# Fitting a nanobody to a bacterial helix-turn-helix protein

The target was a helix-turn-helix protein from Gammaproteobacteria, or possibly one domain of it. The binding site lay toward its C-terminal end, where helices and their connecting loops presented exposed backbone, a hydrophobic patch and several charged side chains. The binder was a nanobody (VHH) of 113 residues.

Target sequence: MNNRVQFIEADGRRAFAVVPIDLWDQLSALAEELDDAALYRDAKAADDGVRIPGAVAFAIAAGTHPVKAWREYRGLTQDALIERVGISKPFLSQIETGKRRFGAATLRALADALGVTADDLL

Starting nanobody: EVQLVESGGGVVQPGGSLRLSCVASRITVGDLPMAWYRQTPGNQRDWLATIASGDPPQYADSVKGRFTVSRDNAKNTVYLQMNSLRPEDTALYYCRDNYRGYWGQGTLVTVSS

Predicted structure:
Amino acid sequence: MNNRVQFIEADGRRAFAVVPIDLWDQLSALAEELDDAALYRDAKAADDGVRIPGAVAFAIAAGTHPVKAWREYRGLTQDALIERVGISKPFLSQIETGKRRFGAATLRALADALGVTADDLL
Amino acid sequence: EVQLVESGGGVVQPGGSLRLSCVASRITVGDLPMAWYRQTPGNQRDWLATIASGDPPQYADSVKGRFTVSRDNAKNTVYLQMNSLRPEDTALYYCRDNYRGYWGQGTLVTVSS
Repeated sequence: MNNRVQFIEADGRRAFAVVPIDLWDQLSALAEELDDAALYRDAKAADDGVRIPGAVAFAIAAGTHPVKAWREYRGLTQDALIERVGISKPFLSQIETGKRRFGAATLRALADALGVTADDLL
Repeated sequence: EVQLVESGGGVVQPGGSLRLSCVASRITVGDLPMAWYRQTPGNQRDWLATIASGDPPQYADSVKGRFTVSRDNAKNTVYLQMNSLRPEDTALYYCRDNYRGYWGQGTLVTVSS
């Protein structure tokens, strides 16, 4: 089978690679065996302009609310997060279980406390 | 640069009331999650109340029913109405922009007989 990898150059050097999806799937599976999420995220970021840690991305794909996924990735308890954000614990619990929507101002406070962008939490 | 200036602190007897004000510059309080915290000597700052557009006001259990957060967007000011004050409410009270982490300098509230 022919290797159909194309390269995109920047500053006279190869900066990016375009790979067939079959090859990408094989490389992604190998990277997961080596627990090397950095290569996977760099290729993903080149496609959509956003980088998300593999642990967070997998949790969200499995149905975890993005706020909970990021909070757990940061190693924060609900008690620690509510103090920084300025919300009650029942309110945060409702957000994390998907039982409550929250406004843009609360979204901004959550993003700041978690060290992410607002888009990462939507 | 962003400035948050608290005022309205003072000495009050138990059961009394005070209203604190936080005047902001270089930010618009109506767009931001604005909050009140307090600190007693030797302790970390405790969250009290938050006003954030699009959500109901949020309160810590220790002050719910006694304190009310509000704002006046025309004056770019956030308020904390404190009722039924107790000696345990004696603290330095801070206003905070919970989006960017700016703090005011604080205003002292003393509740004593």

Every structure and outcome here was predicted from modelled complexes, and none was measured. Residues are numbered sequentially along each chain, without an antibody numbering scheme.

In the starting model, the nanobody's framework residues Tyr37 and Trp47 hydrogen-bonded to target Glu83. From CDR2, Thr50, Asp55 and Gln58 reached the target's loops, while CDR1 and CDR3 met the helix bearing target Arg108. In each round, a script applied one or more edits to the best design so far, called the template.

## The helix around target Ala105 and Arg108

Round 1 tried Y99K, which was predicted to be strongly detrimental for binding to the target. Tyr99, in CDR3, had rested against target Arg108, and with lysine there the nanobody could no longer be placed reliably. An aromatic ring can lie comfortably along an arginine, whereas a second positive charge was probably repelled.

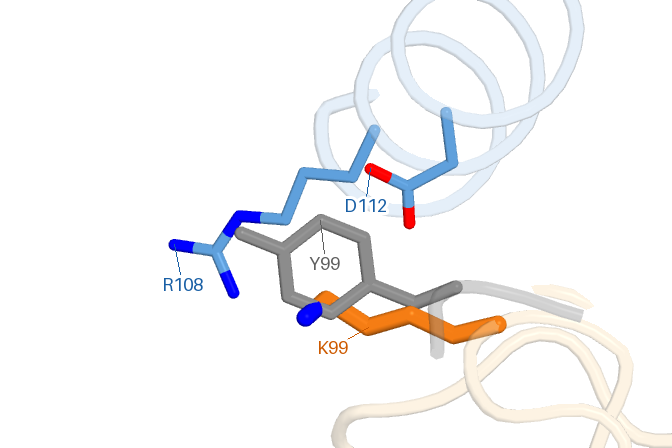
The Y99K edit beside target Arg108 and Asp112, with the old side chain in gray, the new one in orange and target residues in blue. Each close-up shows one of several predicted models, with close polar atoms joined by dashes; the discussion ignores those that don't recur across predictions.

The change in round 2 was S53M, and its predicted effect was a much looser hold on the target. Ser53, in CDR2, had only grazed target Gly103, Ala104 and Ala105, and the variant had no dependable binding geometry. Methionine may have been too long for this turn, though such light contacts left the cause unclear.

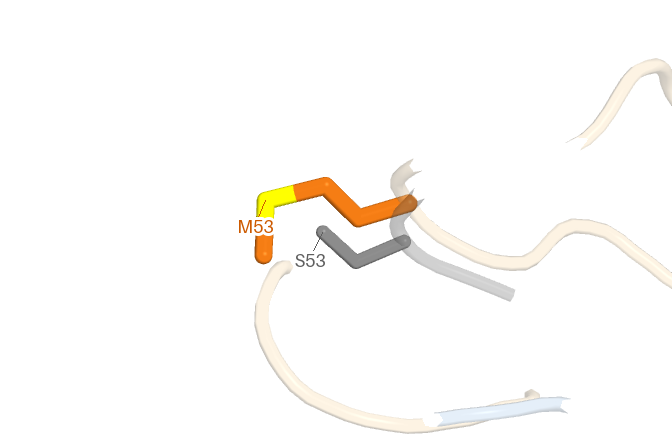
The S53M edit, with no target residue near enough to be drawn.

With A52T, in round 3, the nanobody was expected to bind far less avidly. Ala52 of CDR2 had sat against target Ala105, and no convincing complex emerged once it was replaced. Threonine branches right next to the backbone, which may have crowded the place where the two alanines met.

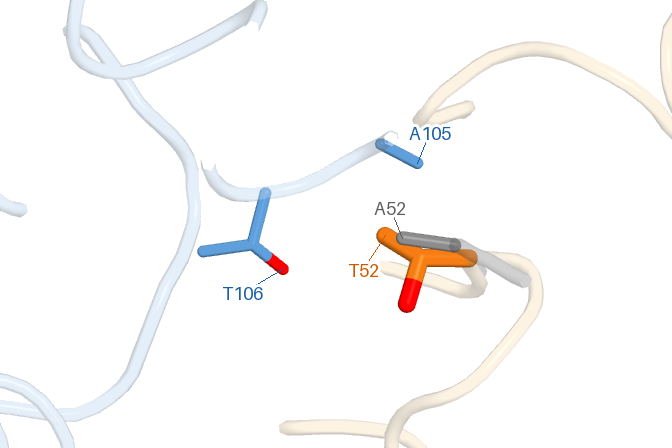
The A52T edit with target Ala105 and Thr106.

## CDR2 and the target surface beneath it

I'd call round 4's D55E a heavy loser for predicted binding. The nanobody's Asp55 had lain against target Phe91 and Phe102 while hydrogen-bonding to Thr106 and the backbone of Gly103. The glutamate variant could not be positioned with confidence. Since the charge was unchanged, the extra methylene was the likely problem.

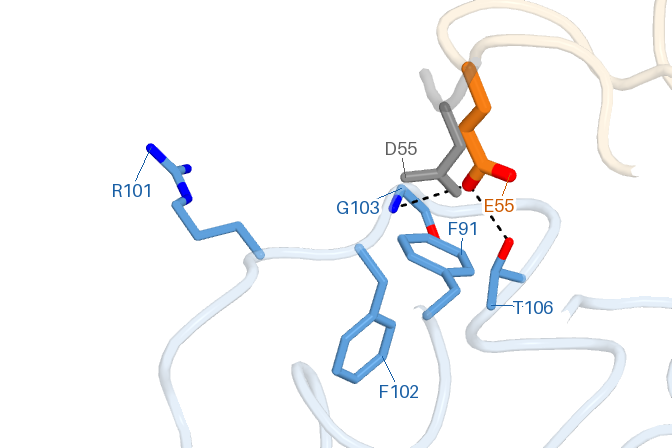
The D55E edit among target Phe91, Arg101, Phe102, Gly103 and Thr106.

In round 5, our model suggested that Y59H hindered recognition of the target. Tyr59 of CDR2 had made only glancing contact with target Ser88, yet histidine left the docking uncertain. That contact explained little, though the tyrosine might have helped support the neighbouring part of the nanobody.

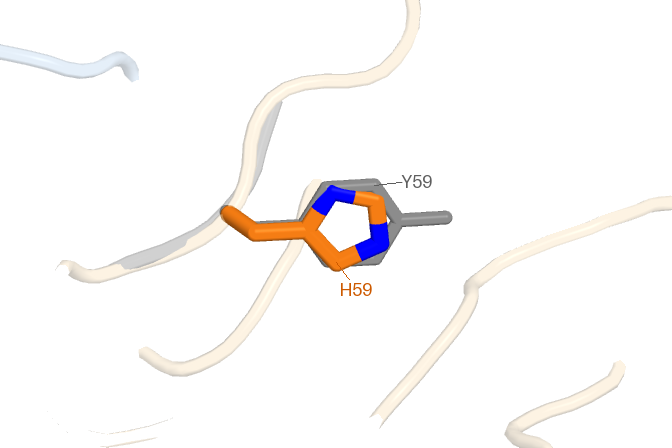
The Y59H edit, with no target residue within drawing distance.

Round 6 combined L32T + D55N + P56L, a set computed to be highly detrimental for binding. Leu32 in CDR1 had brushed target Ala105, Pro56 in CDR2 had brushed target Arg100, and Asp55 had bonded to target Gly103 and Thr106. No trustworthy arrangement was found for the variant. Losing the aspartate's charge or the proline's rigidity could each have mattered, but the edits were not tested separately.

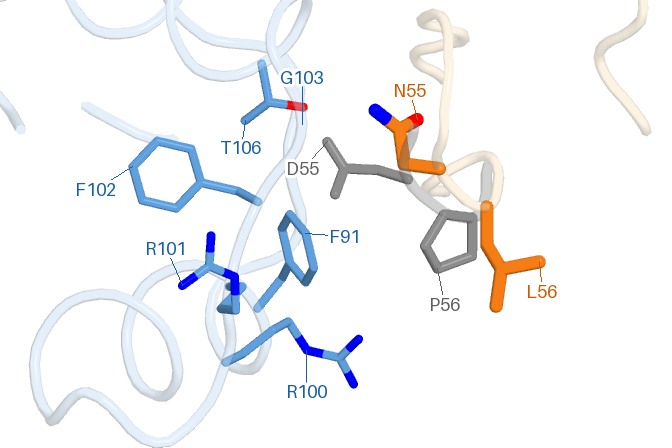
The D55N and P56L edits, laid onto the earlier design's pose, with target Phe91, Arg100, Arg101, Phe102, Gly103 and Thr106.

Round 7's change was A52M, and the modelled hold on the target was looser. The nanobody's fit against target Ala105 again gave way to an uncertain placement. Methionine cost less than the smaller threonine had, so size alone was not the explanation. Perhaps a flexible, unbranched chain could bend partly out of the way. The starting design remained the template.

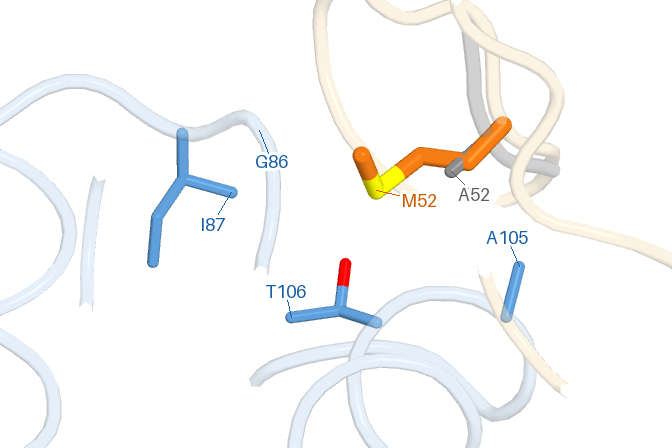
The A52M edit near target Gly86, Ile87, Ala105 and Thr106.

## CDR1 and CDR3 beside target Arg108

With L32D + P33L + Y99G, in round 8, the nanobody was predicted to bind more avidly. Where Leu32 had merely skimmed target Ala105, Asp32 formed a salt bridge with target Arg108. Pro33 had leaned on target Ala105 and Ala109, and Leu33 now covered Thr106 and Ala109. Gly99 gave up the tyrosine's contact with Arg108 and only grazed target Ala109 and Asp112, while framework Trp47 stopped pressing against target Glu83.

A plausible reading was that an acid suited the arginine and leucine suited the small side chains along that helix, although no single edit could take the credit. All three were carried into the new template.

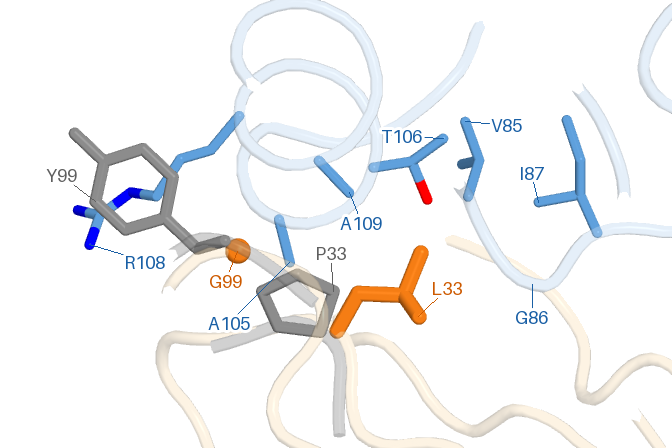
The P33L and Y99G edits with target Val85, Gly86, Ile87, Ala105, Thr106, Arg108 and Ala109.

I'd call D31E, in round 9, neutral for predicted binding. In this template, Asp31 of CDR1 only just reached target Ala105, whereas Glu31 made a backbone hydrogen bond with target Arg108. The nanobody's Leu33 also gained contact with target Ala105, and its Trp47 with target Glu83. These additions brought no clear benefit, which suggested that either acid would serve. Asp31 stayed.

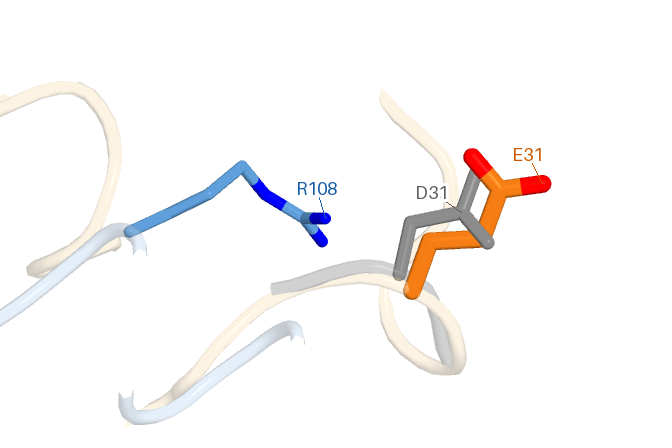
The D31E edit beside target Arg108.

Our model suggested that G30R, in round 10, enhanced recognition of the target. Neither glycine nor arginine at this CDR1 position kept up any contact with the target, although nearby Leu33 settled against target Ala105. Replacing a flexible glycine may have steadied the loop, but the direct contacts did not explain the gain. Arg30 joined the template.

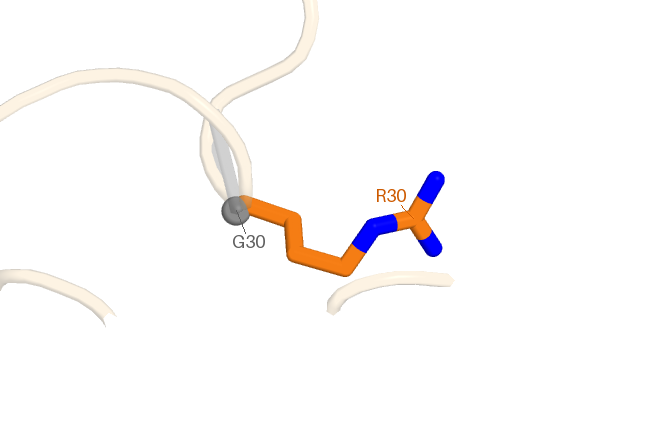
The G30R edit, with no target residue close enough to show.

## From the Phe91 patch to the neighbouring helix

Round 11 applied D55E to the updated template, and for binding it was predicted to be severely detrimental. This time the contacts could be read. The nanobody's Glu55 kept the hydrogen bonds to target Thr106 and the Gly103 backbone, but lost the aspartate's close fit against target Phe91 and Phe102. The shorter acid apparently let the loop bond and pack at once.

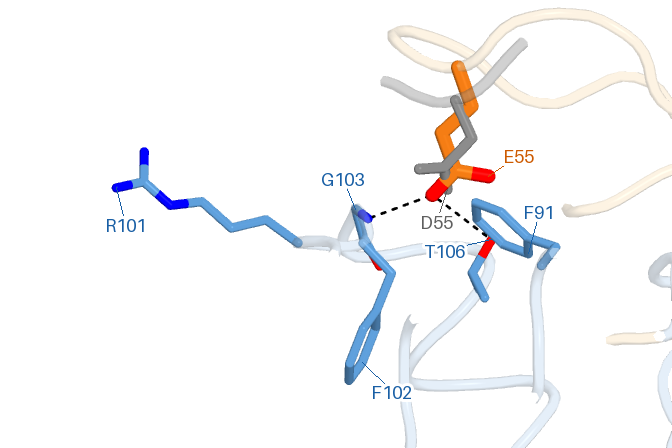
The D55E edit with target Phe91, Arg101, Phe102, Gly103 and Thr106.

The change in round 12 was D32N + P57L + G99Y, and the computed hold was looser. Asn32 lost the salt bridge and only skimmed target Ala105 and Arg108. Tyr99 lay against target Arg108 and Asp112, position 57 in CDR2 had no lasting target contact before or after, and its neighbour Pro56 gained contact with target Phe91. The added packing seemingly failed to make up for the lost charge pair, though the other two edits may have carried costs of their own.

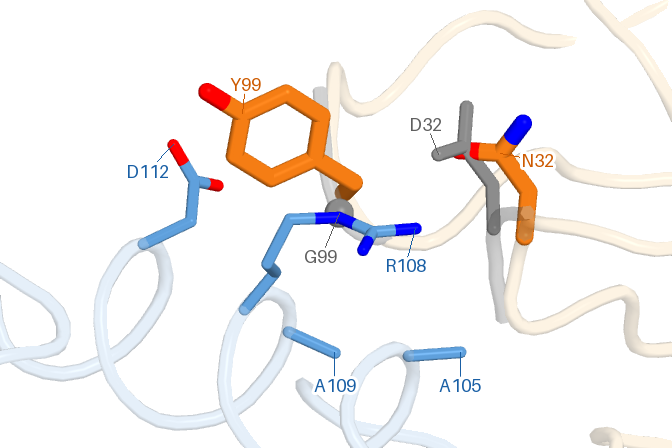
The G99Y and D32N edits with target Ala105, Arg108, Ala109 and Asp112.

With D31L, in round 13, the nanobody was expected to bind much less avidly. In the current template, Asp31 made a backbone hydrogen bond with target Arg108, and the leucine variant had no well-defined position on the target. Because glutamate had been tolerated earlier, this position probably favored an acidic, or at least polar, side chain near the arginine.

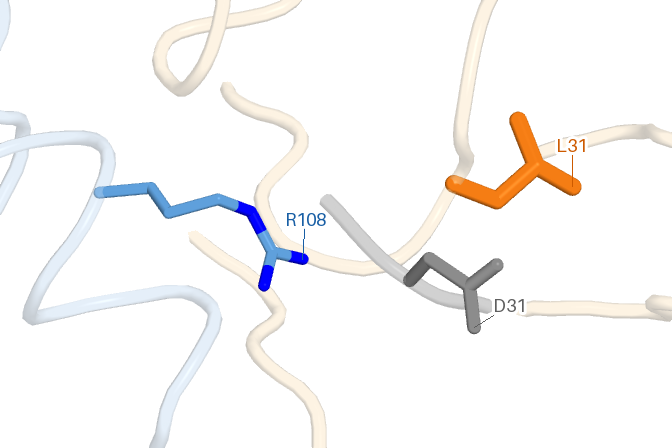
The D31L edit, laid onto the earlier design's pose, beside target Arg108.

## CDR3 between target Val85 and Asp112

I'd call round 14's N98Y a big loser for modelled binding. Asn98, in CDR3, had nestled against target Val85 and hydrogen-bonded to its backbone. With tyrosine, the prediction did not settle on a complex. A long aromatic side chain was unlikely to reproduce the close approach of a small amide.

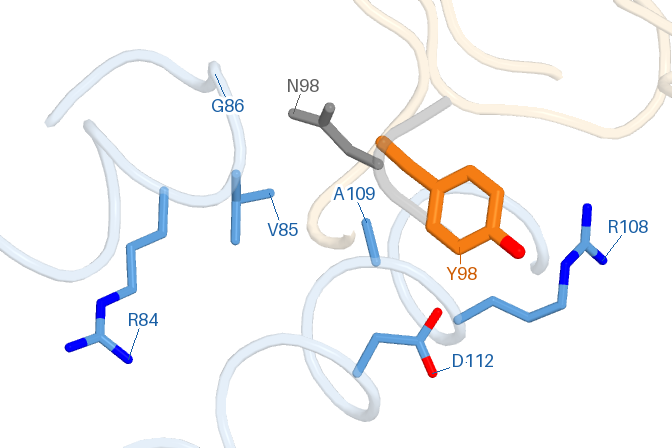
The N98Y edit among target Arg84, Val85, Gly86, Arg108, Ala109 and Asp112.

In round 15, our model suggested that G101T made little difference to recognition of the target. The nanobody's Gly101 had brushed target Asp112, and Thr101 made no persistent contact. This part of CDR3 seemed peripheral enough to accept a small side chain, and the template kept its glycine.

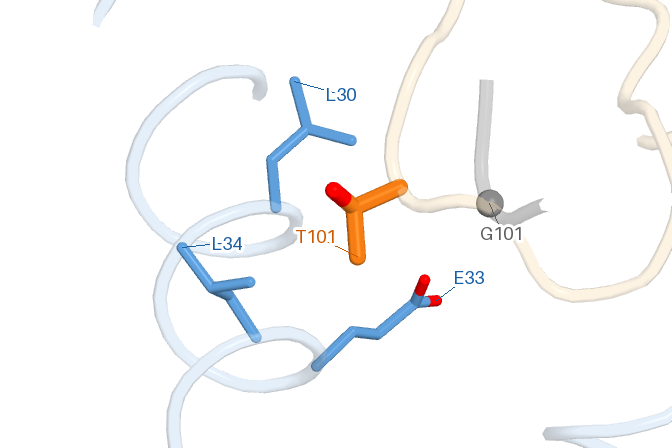
The G101T edit, with the old binder laid onto the new pose, near target Leu30, Glu33 and Leu34.

For binding to the target, round 16's N98I was predicted to be very detrimental. Isoleucine is much nearer to asparagine in size than tyrosine is, yet it too left the nanobody without a reliable placement. Its branched hydrocarbon side chain cannot hydrogen-bond to the backbone of target Val85, which suggested that the amide's polarity mattered along with its shape.

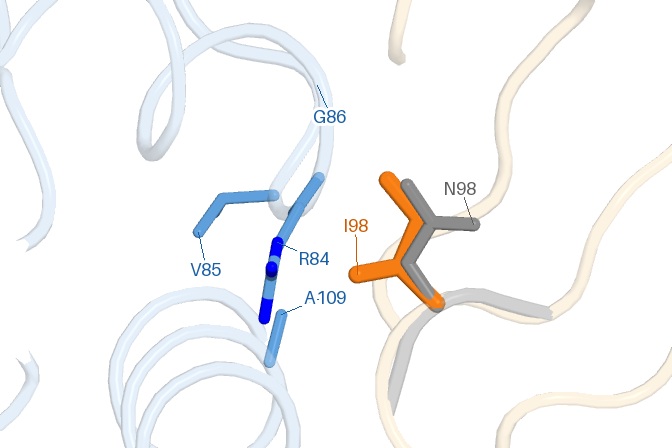
The N98I edit, laid onto the earlier design's pose, with target Arg84, Val85, Gly86 and Ala109.

Round 17's change was N98W + R100Y + G101Y, and the predicted hold was far looser. In the template, the nanobody's Arg100 had no regular partner on the target and Gly101 only grazed target Asp112, while Asn98 bonded to target Val85. The aromatic-rich CDR3 gave no credible docking. Losing Asn98 could have been enough, judging by the single edits there, so the two tyrosines could not be assessed.

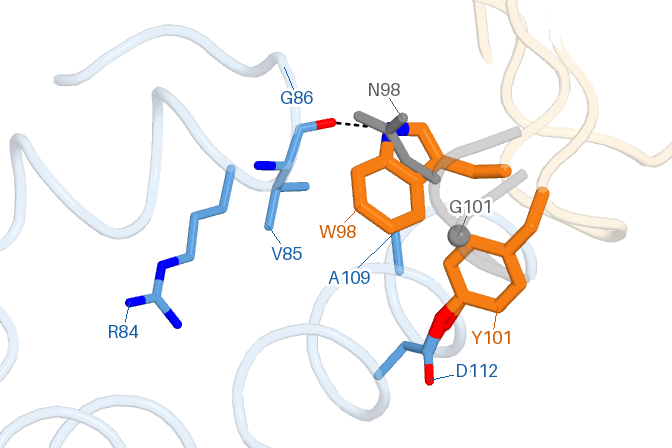
The N98W and G101Y edits with target Arg84, Val85, Gly86, Ala109 and Asp112.

## Around the target's Gly86 loop

With L33F + G54Y + D55N, in round 18, the nanobody was predicted to bind far less avidly. Leu33 had covered target Ala105, Thr106 and Ala109, Gly54 had skimmed target Gly103, and Asp55 had held its usual place beside target Phe91 and Phe102. The variant's binding geometry was unresolved. The new rings may have crowded the interface, or the neutral amide may have been a poor substitute for the acid.

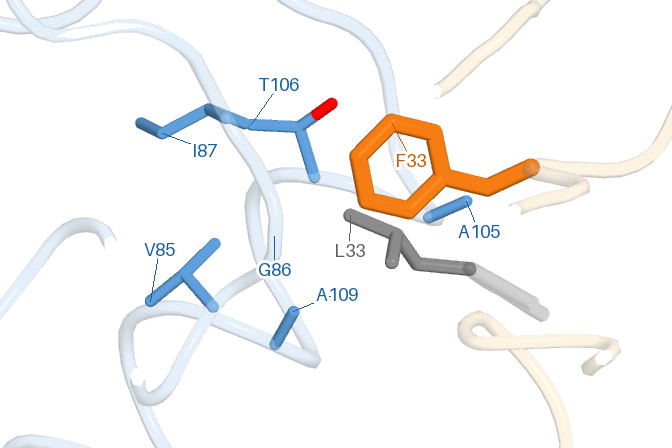
The L33F edit with target Val85, Gly86, Ile87, Ala105, Thr106 and Ala109.

I'd call T50S, in round 19, a winner for predicted binding. Ser50, in CDR2, kept the threonine's hydrogen bond to the backbone of target Gly86. Elsewhere, the nanobody's Trp47 regained its packing against target Glu83 and its Pro56 met target Phe91, while Leu33 eased away from target Ala105. Dropping a methyl group while keeping the hydroxyl may have let the surfaces settle together more comfortably. The edit was kept.

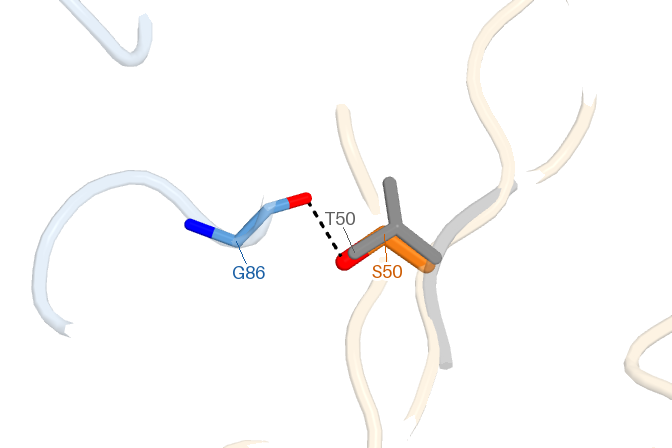
The T50S edit beside target Gly86.

## The interface as a whole

The best design was the one from round 19, carrying G30R + L32D + P33L + T50S + Y99G. Its predicted binding was far better than that of the starting nanobody, and its interface was modelled with confidence.

Final nanobody: EVQLVESGGGVVQPGGSLRLSCVASRITVRDDLMAWYRQTPGNQRDWLASIASGDPPQYADSVKGRFTVSRDNAKNTVYLQMNSLRPEDTALYYCRDNGRGYWGQGTLVTVSS

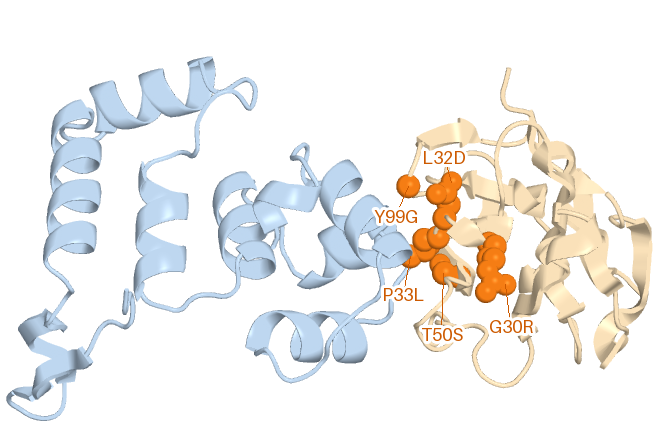
The whole final complex, with the target in pale blue, the binder in pale orange and the side chains that differ from the start as orange spheres.

The predictions favored short polar side chains facing the target's exposed backbone. On the nanobody, that meant serine at 50 for target Gly86, asparagine at 98 for target Val85, and aspartate at 55 for target Gly103, Thr106 and the adjacent phenylalanines. The nanobody's Tyr37, Trp47 and Gln58 held the target stretch from Glu83 to Phe91, although no edit tested them.

Along the target's Arg108 helix, the favored nanobody had acids at 31 and 32, leucine at 33 and glycine at 99, with the caveat that the last three arrived together. Arginine at 30 was preferred to glycine, apparently for an indirect reason.

The predictions argued against lysine at nanobody position 99, leucine at 31, histidine at 59, and hydrophobic or aromatic replacements for Asn98. They also favored keeping CDR2 compact, with alanine at 52, serine at 53 and aspartate at 55, where even one extra methylene carried a large predicted cost.